# Mutating a nanobody against a Bacillaceae DUF3194 protein

The target was a DUF3194 domain-containing protein from Bacillaceae, or possibly one domain of it. Its site combined helices and loops, with aromatic and aliphatic side chains alongside several charged ones.

Target sequence: MVDEQLIRYAAPELYQRMMETFSAFHIHPYEVQATLLKKESGYDVTIRFSSNFSQVVTAHFSYEQASHPDEEVNRFFENAANQCRSVLMAEYYKMIKP

Starting nanobody (VHH): EVQLVESGGGLVQPGGSLRLSCAASGFTSNIKIVGWFRQAPGQEREFVALIFPGDGITDYEDSAKGRFTISRDNAKNTVYLQMNSLKPEDTGVYFCAALAYNPRLGRLKIYWGQGTQVTVSS

Backbone model:
Amino acid sequence: MVDEQLIRYAAPELYQRMMETFSAFHIHPYEVQATLLKKESGYDVTIRFSSNFSQVVTAHFSYEQASHPDEEVNRFFENAANQCRSVLMAEYYKMIKP
Amino acid sequence: EVQLVESGGGLVQPGGSLRLSCAASGFTSNIKIVGWFRQAPGQEREFVALIFPGDGITDYEDSAKGRFTISRDNAKNTVYLQMNSLKPEDTGVYFCAALAYNPRLGRLKIYWGQGTQVTVSS
Repeated sequence: MVDEQLIRYAAPELYQRMMETFSAFHIHPYEVQATLLKKESGYDVTIRFSSNFSQVVTAHFSYEQASHPDEEVNRFFENAANQCRSVLMAEYYKMIKP
Repeated sequence: EVQLVESGGGLVQPGGSLRLSCAASGFTSNIKIVGWFRQAPGQEREFVALIFPGDGITDYEDSAKGRFTISRDNAKNTVYLQMNSLKPEDTGVYFCAALAYNPRLGRLKIYWGQGTQVTVSS
């Protein structure tokens, strides 16, 4: 099986930056699933969201970025948070419309 | 679970105003979106406005813009729809609906109120 791990345990500094960003956008931890795969050059990060976690955003970060999150990391989480909000609105409209 | 109860409907003359309330109970901290919808007899239910209660971001159906305002009072777990300059075509049953996390199911779900009647007539 693929060795996918929770960001919370595998890259705690990255997790903390995600939580800080998502809290500012009022996104609770239960609304997302955040995992990573370890690669030779860093981590492949996956964030899943929406009502059934069918929407996915991904990025690759170096081990240095995972330990010392930079502006690229900040932008990724901000973009993910904005997309999460947009997807929630779209899901709401879809669930309400006949 | 989340329960929603609408109130504030009634009979009003054209040009008048009404404020609808959508009071939420249950696991209200899990509510992500609350919206207002209306349905006239024999018509499909139509979207009026929505709000994200957490940060107050809103969206409106085009015909509601400038006349209707959605707002929230998080201390009371209540979302309001202020309706001004009411017209006969605004007549219908107004429902609120919430998108909320259901911890028992582990996912987001839609919850509906029972509706409140709004009648705009001379």

All structures and binding outcomes here were predicted by computation, and none came from an experiment. Residues are numbered sequentially along each chain, without an antibody scheme. Target residues are always labelled as such, and the rest belong to the nanobody. Each design was made from, and compared with, the incumbent, the best design up to that point.

## Design 1: L50->V

L50->V in CDR2 left the ranking about level, and the starting design remained the incumbent. Leucine lay against target M89, Y92 and Y93. The shorter valine reached only the first two, and D59 lost its hydrogen bond to target Y93, apparently at little cost.

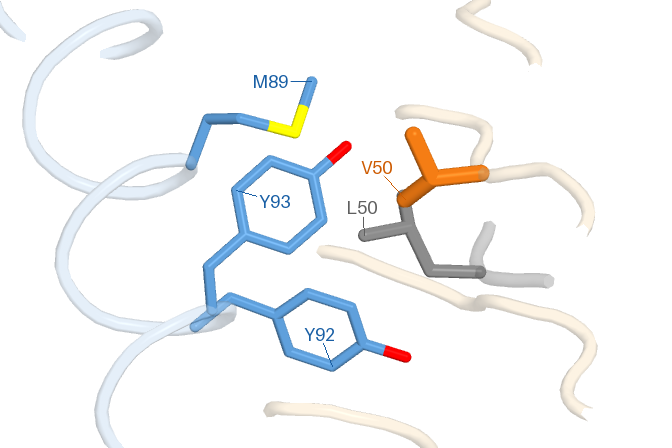
L50->V beside target M89, Y92 and Y93, with the old side chain gray, the new one orange and target residues blue. In every panel, a dashed line is a polar contact in that particular model; some don't hold up in repeat predictions, and the text doesn't count them.

## Design 2: G35->D and I110->M

Together, G35->D in CDR1 and I110->M in CDR3 ranked lower. The backbone of G35 had hydrogen-bonded to target Y92, while I110 touched target Y92, M95 and I96. The variant could not be placed reliably. Aspartate may have crowded the tyrosine, but neither mutation was tested alone.

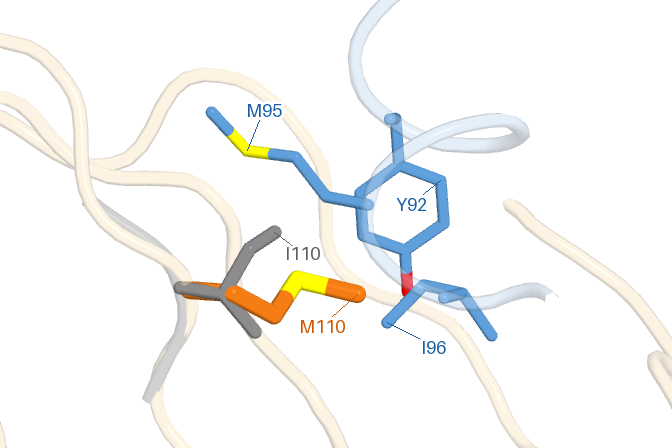
I110->M, laid onto the incumbent's pose, with target Y92, M95 and I96.

## Design 3: I33->W

I33->W in CDR1 was predicted to weaken binding. Isoleucine had nestled against target L88 and Y92, and with tryptophan no dependable binding arrangement emerged. The indole ring was probably too bulky for that space.

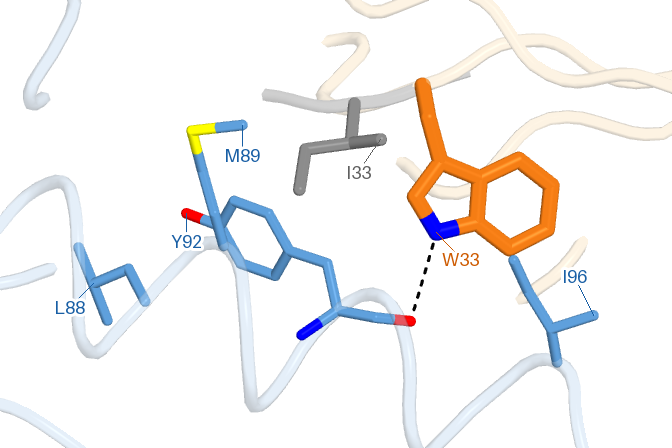
I33->W with target L88, M89, Y92 and I96.

## Design 4: G35->M, D55->L and D59->M

Combining G35->M with the CDR2 mutations D55->L and D59->M lowered the ranking. All three original residues made polar contacts: G35 with target Y92, D55 with target R85 through a salt bridge, and D59 with target Y93. The new complex was too uncertain to show which hydrophobic replacement mattered.

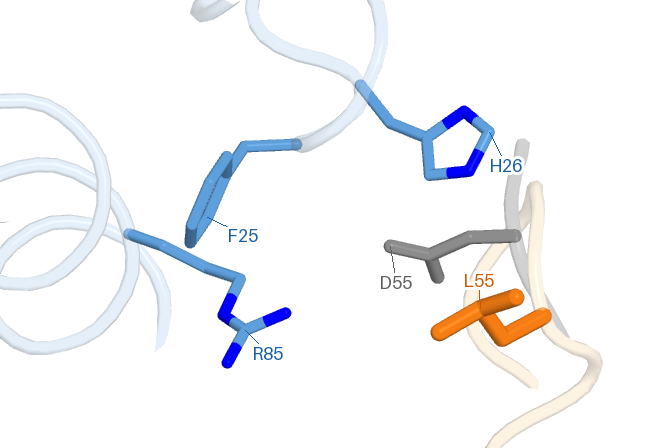
D55->L near target F25, H26 and R85.

## Design 5: T28->V

With T28->V in CDR1, the ranking hardly moved. Neither residue kept a lasting contact with the target, so exchanging a hydroxyl for a methyl group plausibly mattered little. Elsewhere, L99 gained contact with target M95. The mutation was not kept.

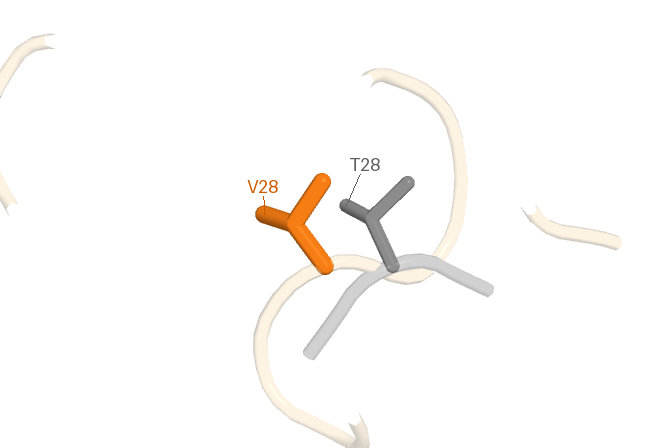
T28->V, with no target residue close enough to draw.

## Design 6: D55->N

D55->N ranked about level with the incumbent and was set aside. Neutral asparagine gave up the salt bridge and only grazed target A24, F25 and R85, while S29 gained a backbone hydrogen bond to target H28. Perhaps the salt bridge contributed little, or the new bond offset its loss.

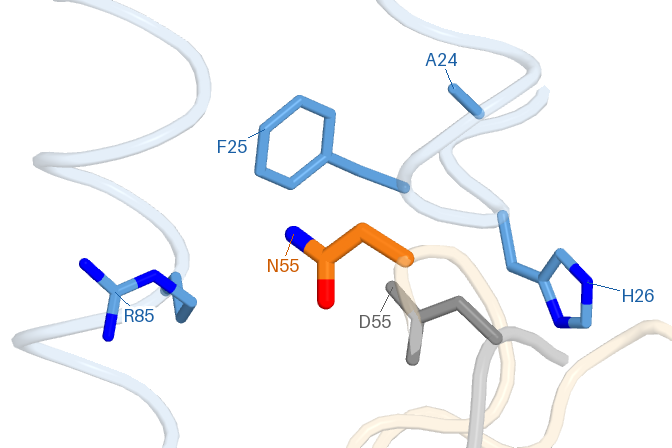
D55->N with target A24, F25, H26 and R85.

## Design 7: L108->V

L108->V in CDR3 was predicted to strengthen binding, and this design became the incumbent. Leucine had rested on target L88, whereas valine made a backbone hydrogen bond to target S51. Nearby, L99 gained contact with target E91, Y101 with target E31, and P103 with target Y30. The smaller, beta-branched side chain may have let the whole loop settle closer.

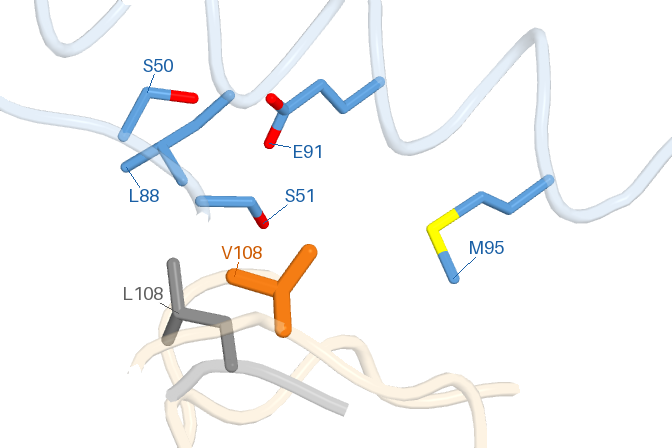
L108->V among target S50, S51, L88, E91 and M95.

## Design 8: I33->W

On the incumbent carrying V108, I33->W ranked lower. Tryptophan left target L88, lay against target Y92, M95 and I96, and hydrogen-bonded to the tyrosine's backbone. The nanobody shifted, bringing K32 onto target Y92 and both F47 and L50 onto target I96. However, target Y92 lost its bond with G35 and its packing with F37, and K32 lost target L88. The new contacts apparently did not repay those displaced.

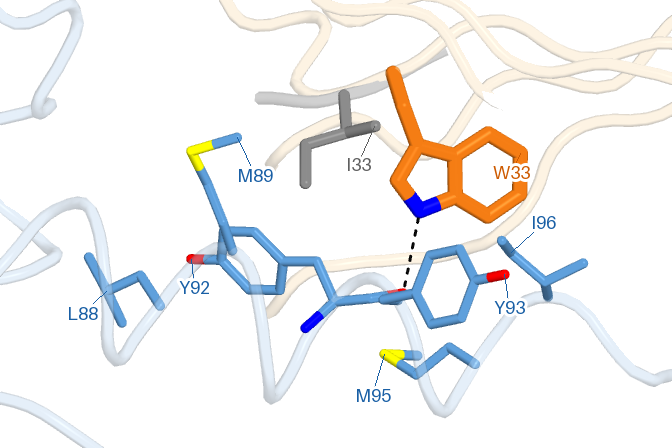
I33->W with target L88, M89, Y92, Y93, M95 and I96.

## Design 9: Y101->F and I110->G

The CDR3 pair Y101->F and I110->G ranked higher, and both were carried forward. Phenylalanine kept the ring's contacts with target Y30 and E31. Glycine surrendered isoleucine's packing and merely brushed target M95, yet F47 gained target Y92, F52 gained target L88, and D59 gained target M89. Removing bulk may have improved the fit elsewhere, though neither mutation can take the credit alone.

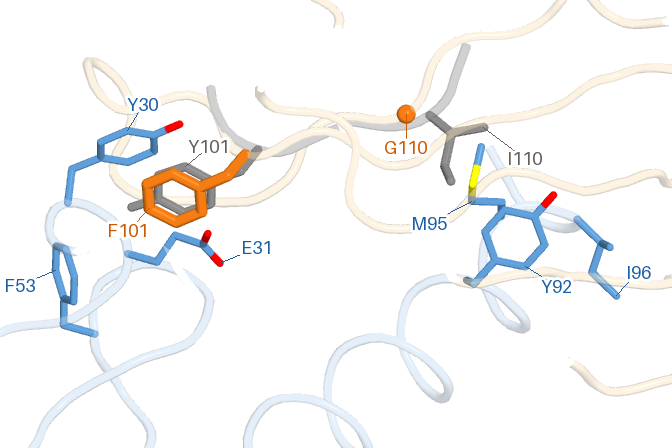
Y101->F and I110->G with target Y30, E31, F53, Y92, M95 and I96.

## Design 10: F52->P

F52->P in CDR2 was predicted to weaken binding greatly. Phenylalanine had spanned target R85, L88 and M89, but proline met target Y93 in a different binding arrangement. Losing the broad ring probably removed an anchor, and proline's rigid backbone may also have distorted the loop.

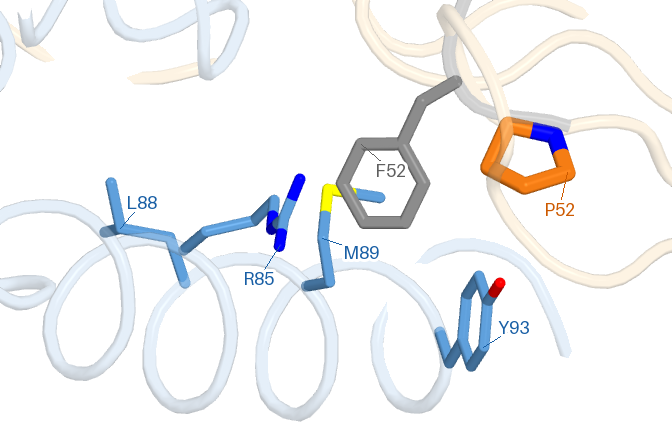
F52->P with target R85, L88, M89 and Y93.

## Design 11: S29->I, G35->A and G106->E

The design with S29->I and G35->A in CDR1 and G106->E in CDR3 ranked far lower. S29 had only skimmed target H28, but both glycines made backbone hydrogen bonds, G35 to target Y92 and G106 to the backbone of target N52. No trustworthy complex was obtained. A side chain at either glycine could have obstructed that close approach.

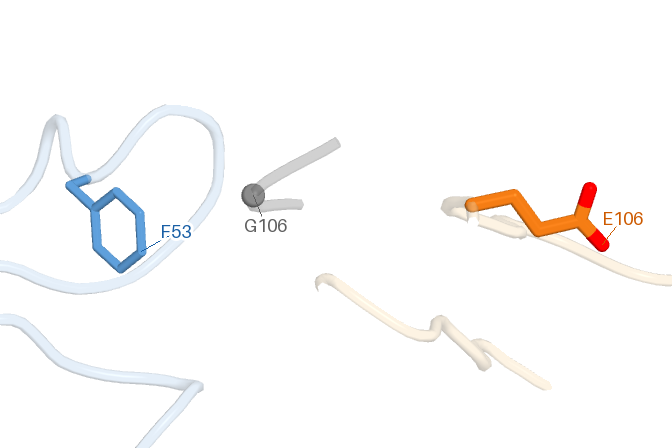
G106->E, laid onto the incumbent's pose, near target F53.

## Design 12: R107->P

R107->P in CDR3 made little difference to the ranking, so the incumbent stood. Arginine had leaned on target S51, while proline scarcely reached target N52. G106 lost its bond to target N52, but V108 gained contact with target L88, possibly an even trade.

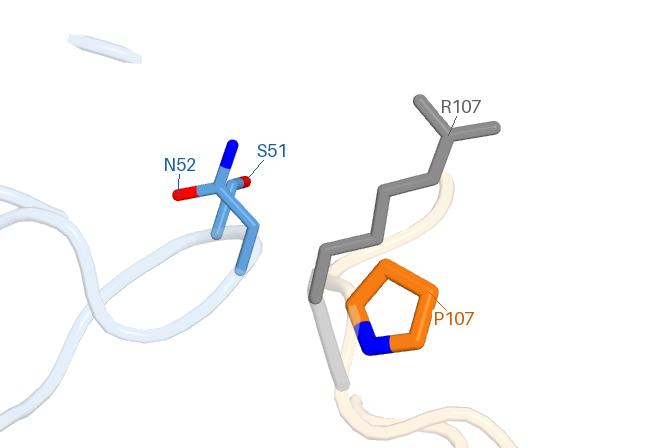
R107->P beside target S51 and N52.

## Design 13: I33->W, I57->E and R107->Q

I33->W, I57->E and R107->Q, one in each CDR, together ranked far lower. I33 had contacted target L88 and Y92, I57 target R85, and R107 target S51. Their replacements could not be located with confidence. Tryptophan was a likely contributor, having ranked lower alone, but the other mutations may have added to the drop.

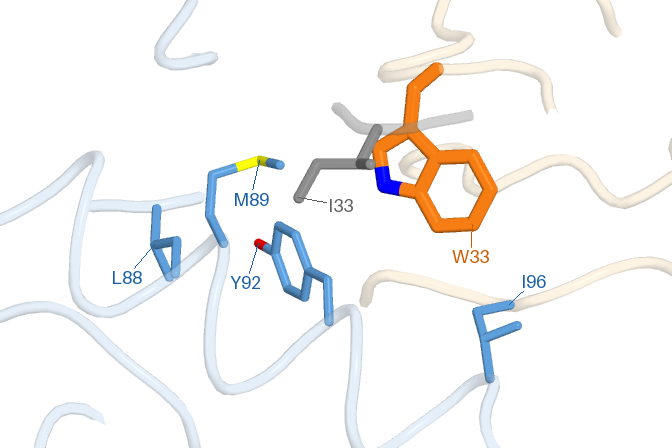
I33->W near target L88, M89, Y92 and I96.

## Design 14: I57->V and D59->S

Predicted binding was essentially unchanged by I57->V and D59->S in CDR2, and neither was retained. Valine still touched target R85. Serine lost aspartate's contact with target M89 but preserved the hydrogen bond to target Y93, suggesting that this bond needed no charge.

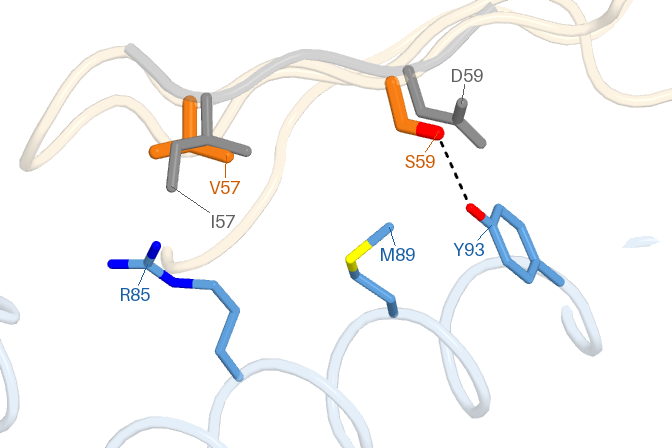
I57->V and D59->S with target R85, M89 and Y93.

## Design 15: V34->F and F101->Y

Pairing V34->F in CDR1 with F101->Y lowered the ranking. Residue 34 remained at the fringe of target Y92, and residue 101 still met target Y30 and E31, so their own contacts did not explain the result. Elsewhere, I33 gained target M89 and L99 gained target L88. K32 stopped packing against target E31, however, P103 left target Y30, and G106 lost its bond to target N52.

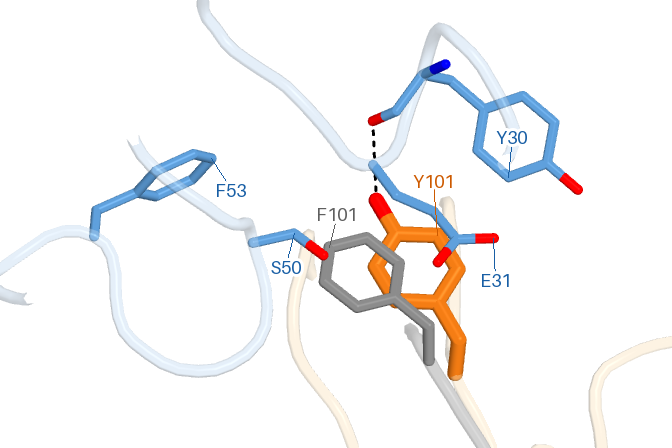
F101->Y with target Y30, E31, S50 and F53.

## Design 16: N30->I, F101->W and K109->E

N30->I in CDR1, with F101->W and K109->E in CDR3, ranked higher and gave the new incumbent. Isoleucine replaced asparagine's hydrogen bond to target Y30 with packing against target H28 and Y30. Tryptophan kept target Y30 and E31 while extending to target S50 and F53. Residue 109 had no persistent contact in either form. Broader coverage of this aromatic patch may explain the gain, although the mutations were not separated.

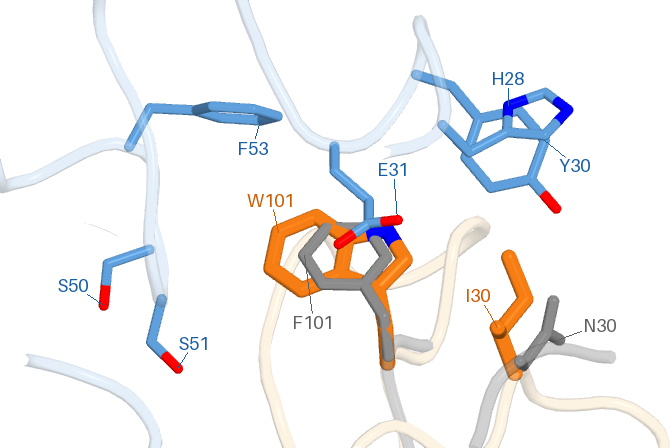
F101->W and N30->I with target H28, Y30, E31, S50, S51 and F53.

## Design 17: L99->K

L99->K in CDR3 was predicted to weaken binding. Leucine had lain against target E91, Y92 and M95; lysine kept the latter two and formed a salt bridge with the glutamate. Along the loop, though, W101 lost target S50, P103 lost target Y30, and G106 lost its bond to target N52. Those losses, and perhaps the cost of stripping water from a charge, seemed to outweigh the salt bridge.

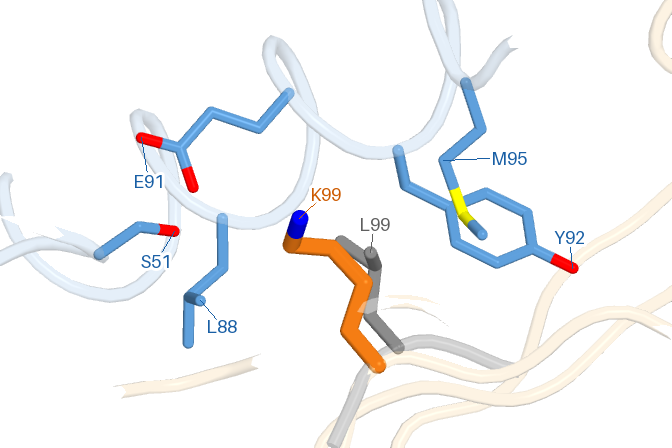
L99->K among target S51, L88, E91, Y92 and M95.

## The final design

Design 16 was the best overall, carrying N30->I, Y101->W, L108->V, K109->E and I110->G relative to the start. It ranked far higher than the starting nanobody, and its interface was predicted with moderate confidence.

Final sequence: EVQLVESGGGLVQPGGSLRLSCAASGFTSIIKIVGWFRQAPGQEREFVALIFPGDGITDYEDSAKGRFTISRDNAKNTVYLQMNSLKPEDTGVYFCAALAWNPRLGRVEGYWGQGTQVTVSS

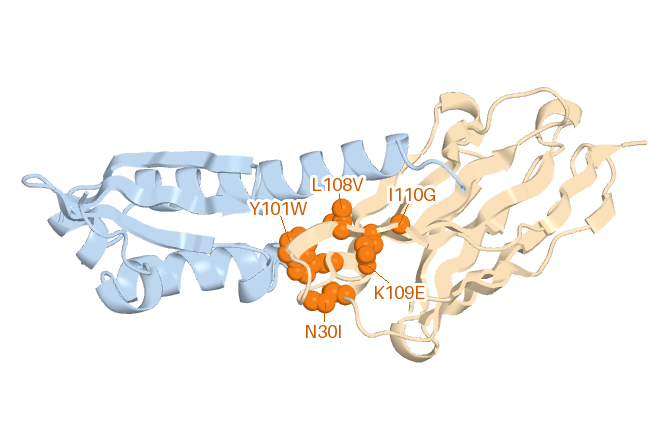
The final complex, with the target pale blue, the nanobody pale orange and side chains that differ from the start as orange spheres.

## What this target wants from a binder

The modelled interface centred on target Y92, surrounded by I33, F37, F47, L50 and L99 and hydrogen-bonded by the backbones of G35, W36 and A97. Around it, the predictions favored medium aliphatic side chains at 33 and 99 and phenylalanine at 52. Glycine looked safest at 35, although it was only ever replaced alongside other mutations. K32 supplied a salt bridge to target E31, while the charges at 55 and 59 appeared dispensable.

In CDR3, the predictions favored compact valine at 108, with the loop's backbone close to target S51 and N52. Within combinations, they also favored glycine at 110, and isoleucine at 30 with a large aromatic at 101 against target Y30. They disfavored tryptophan at 33, proline at 52 and lysine at 99, each of which made a new contact while disturbing the existing fit.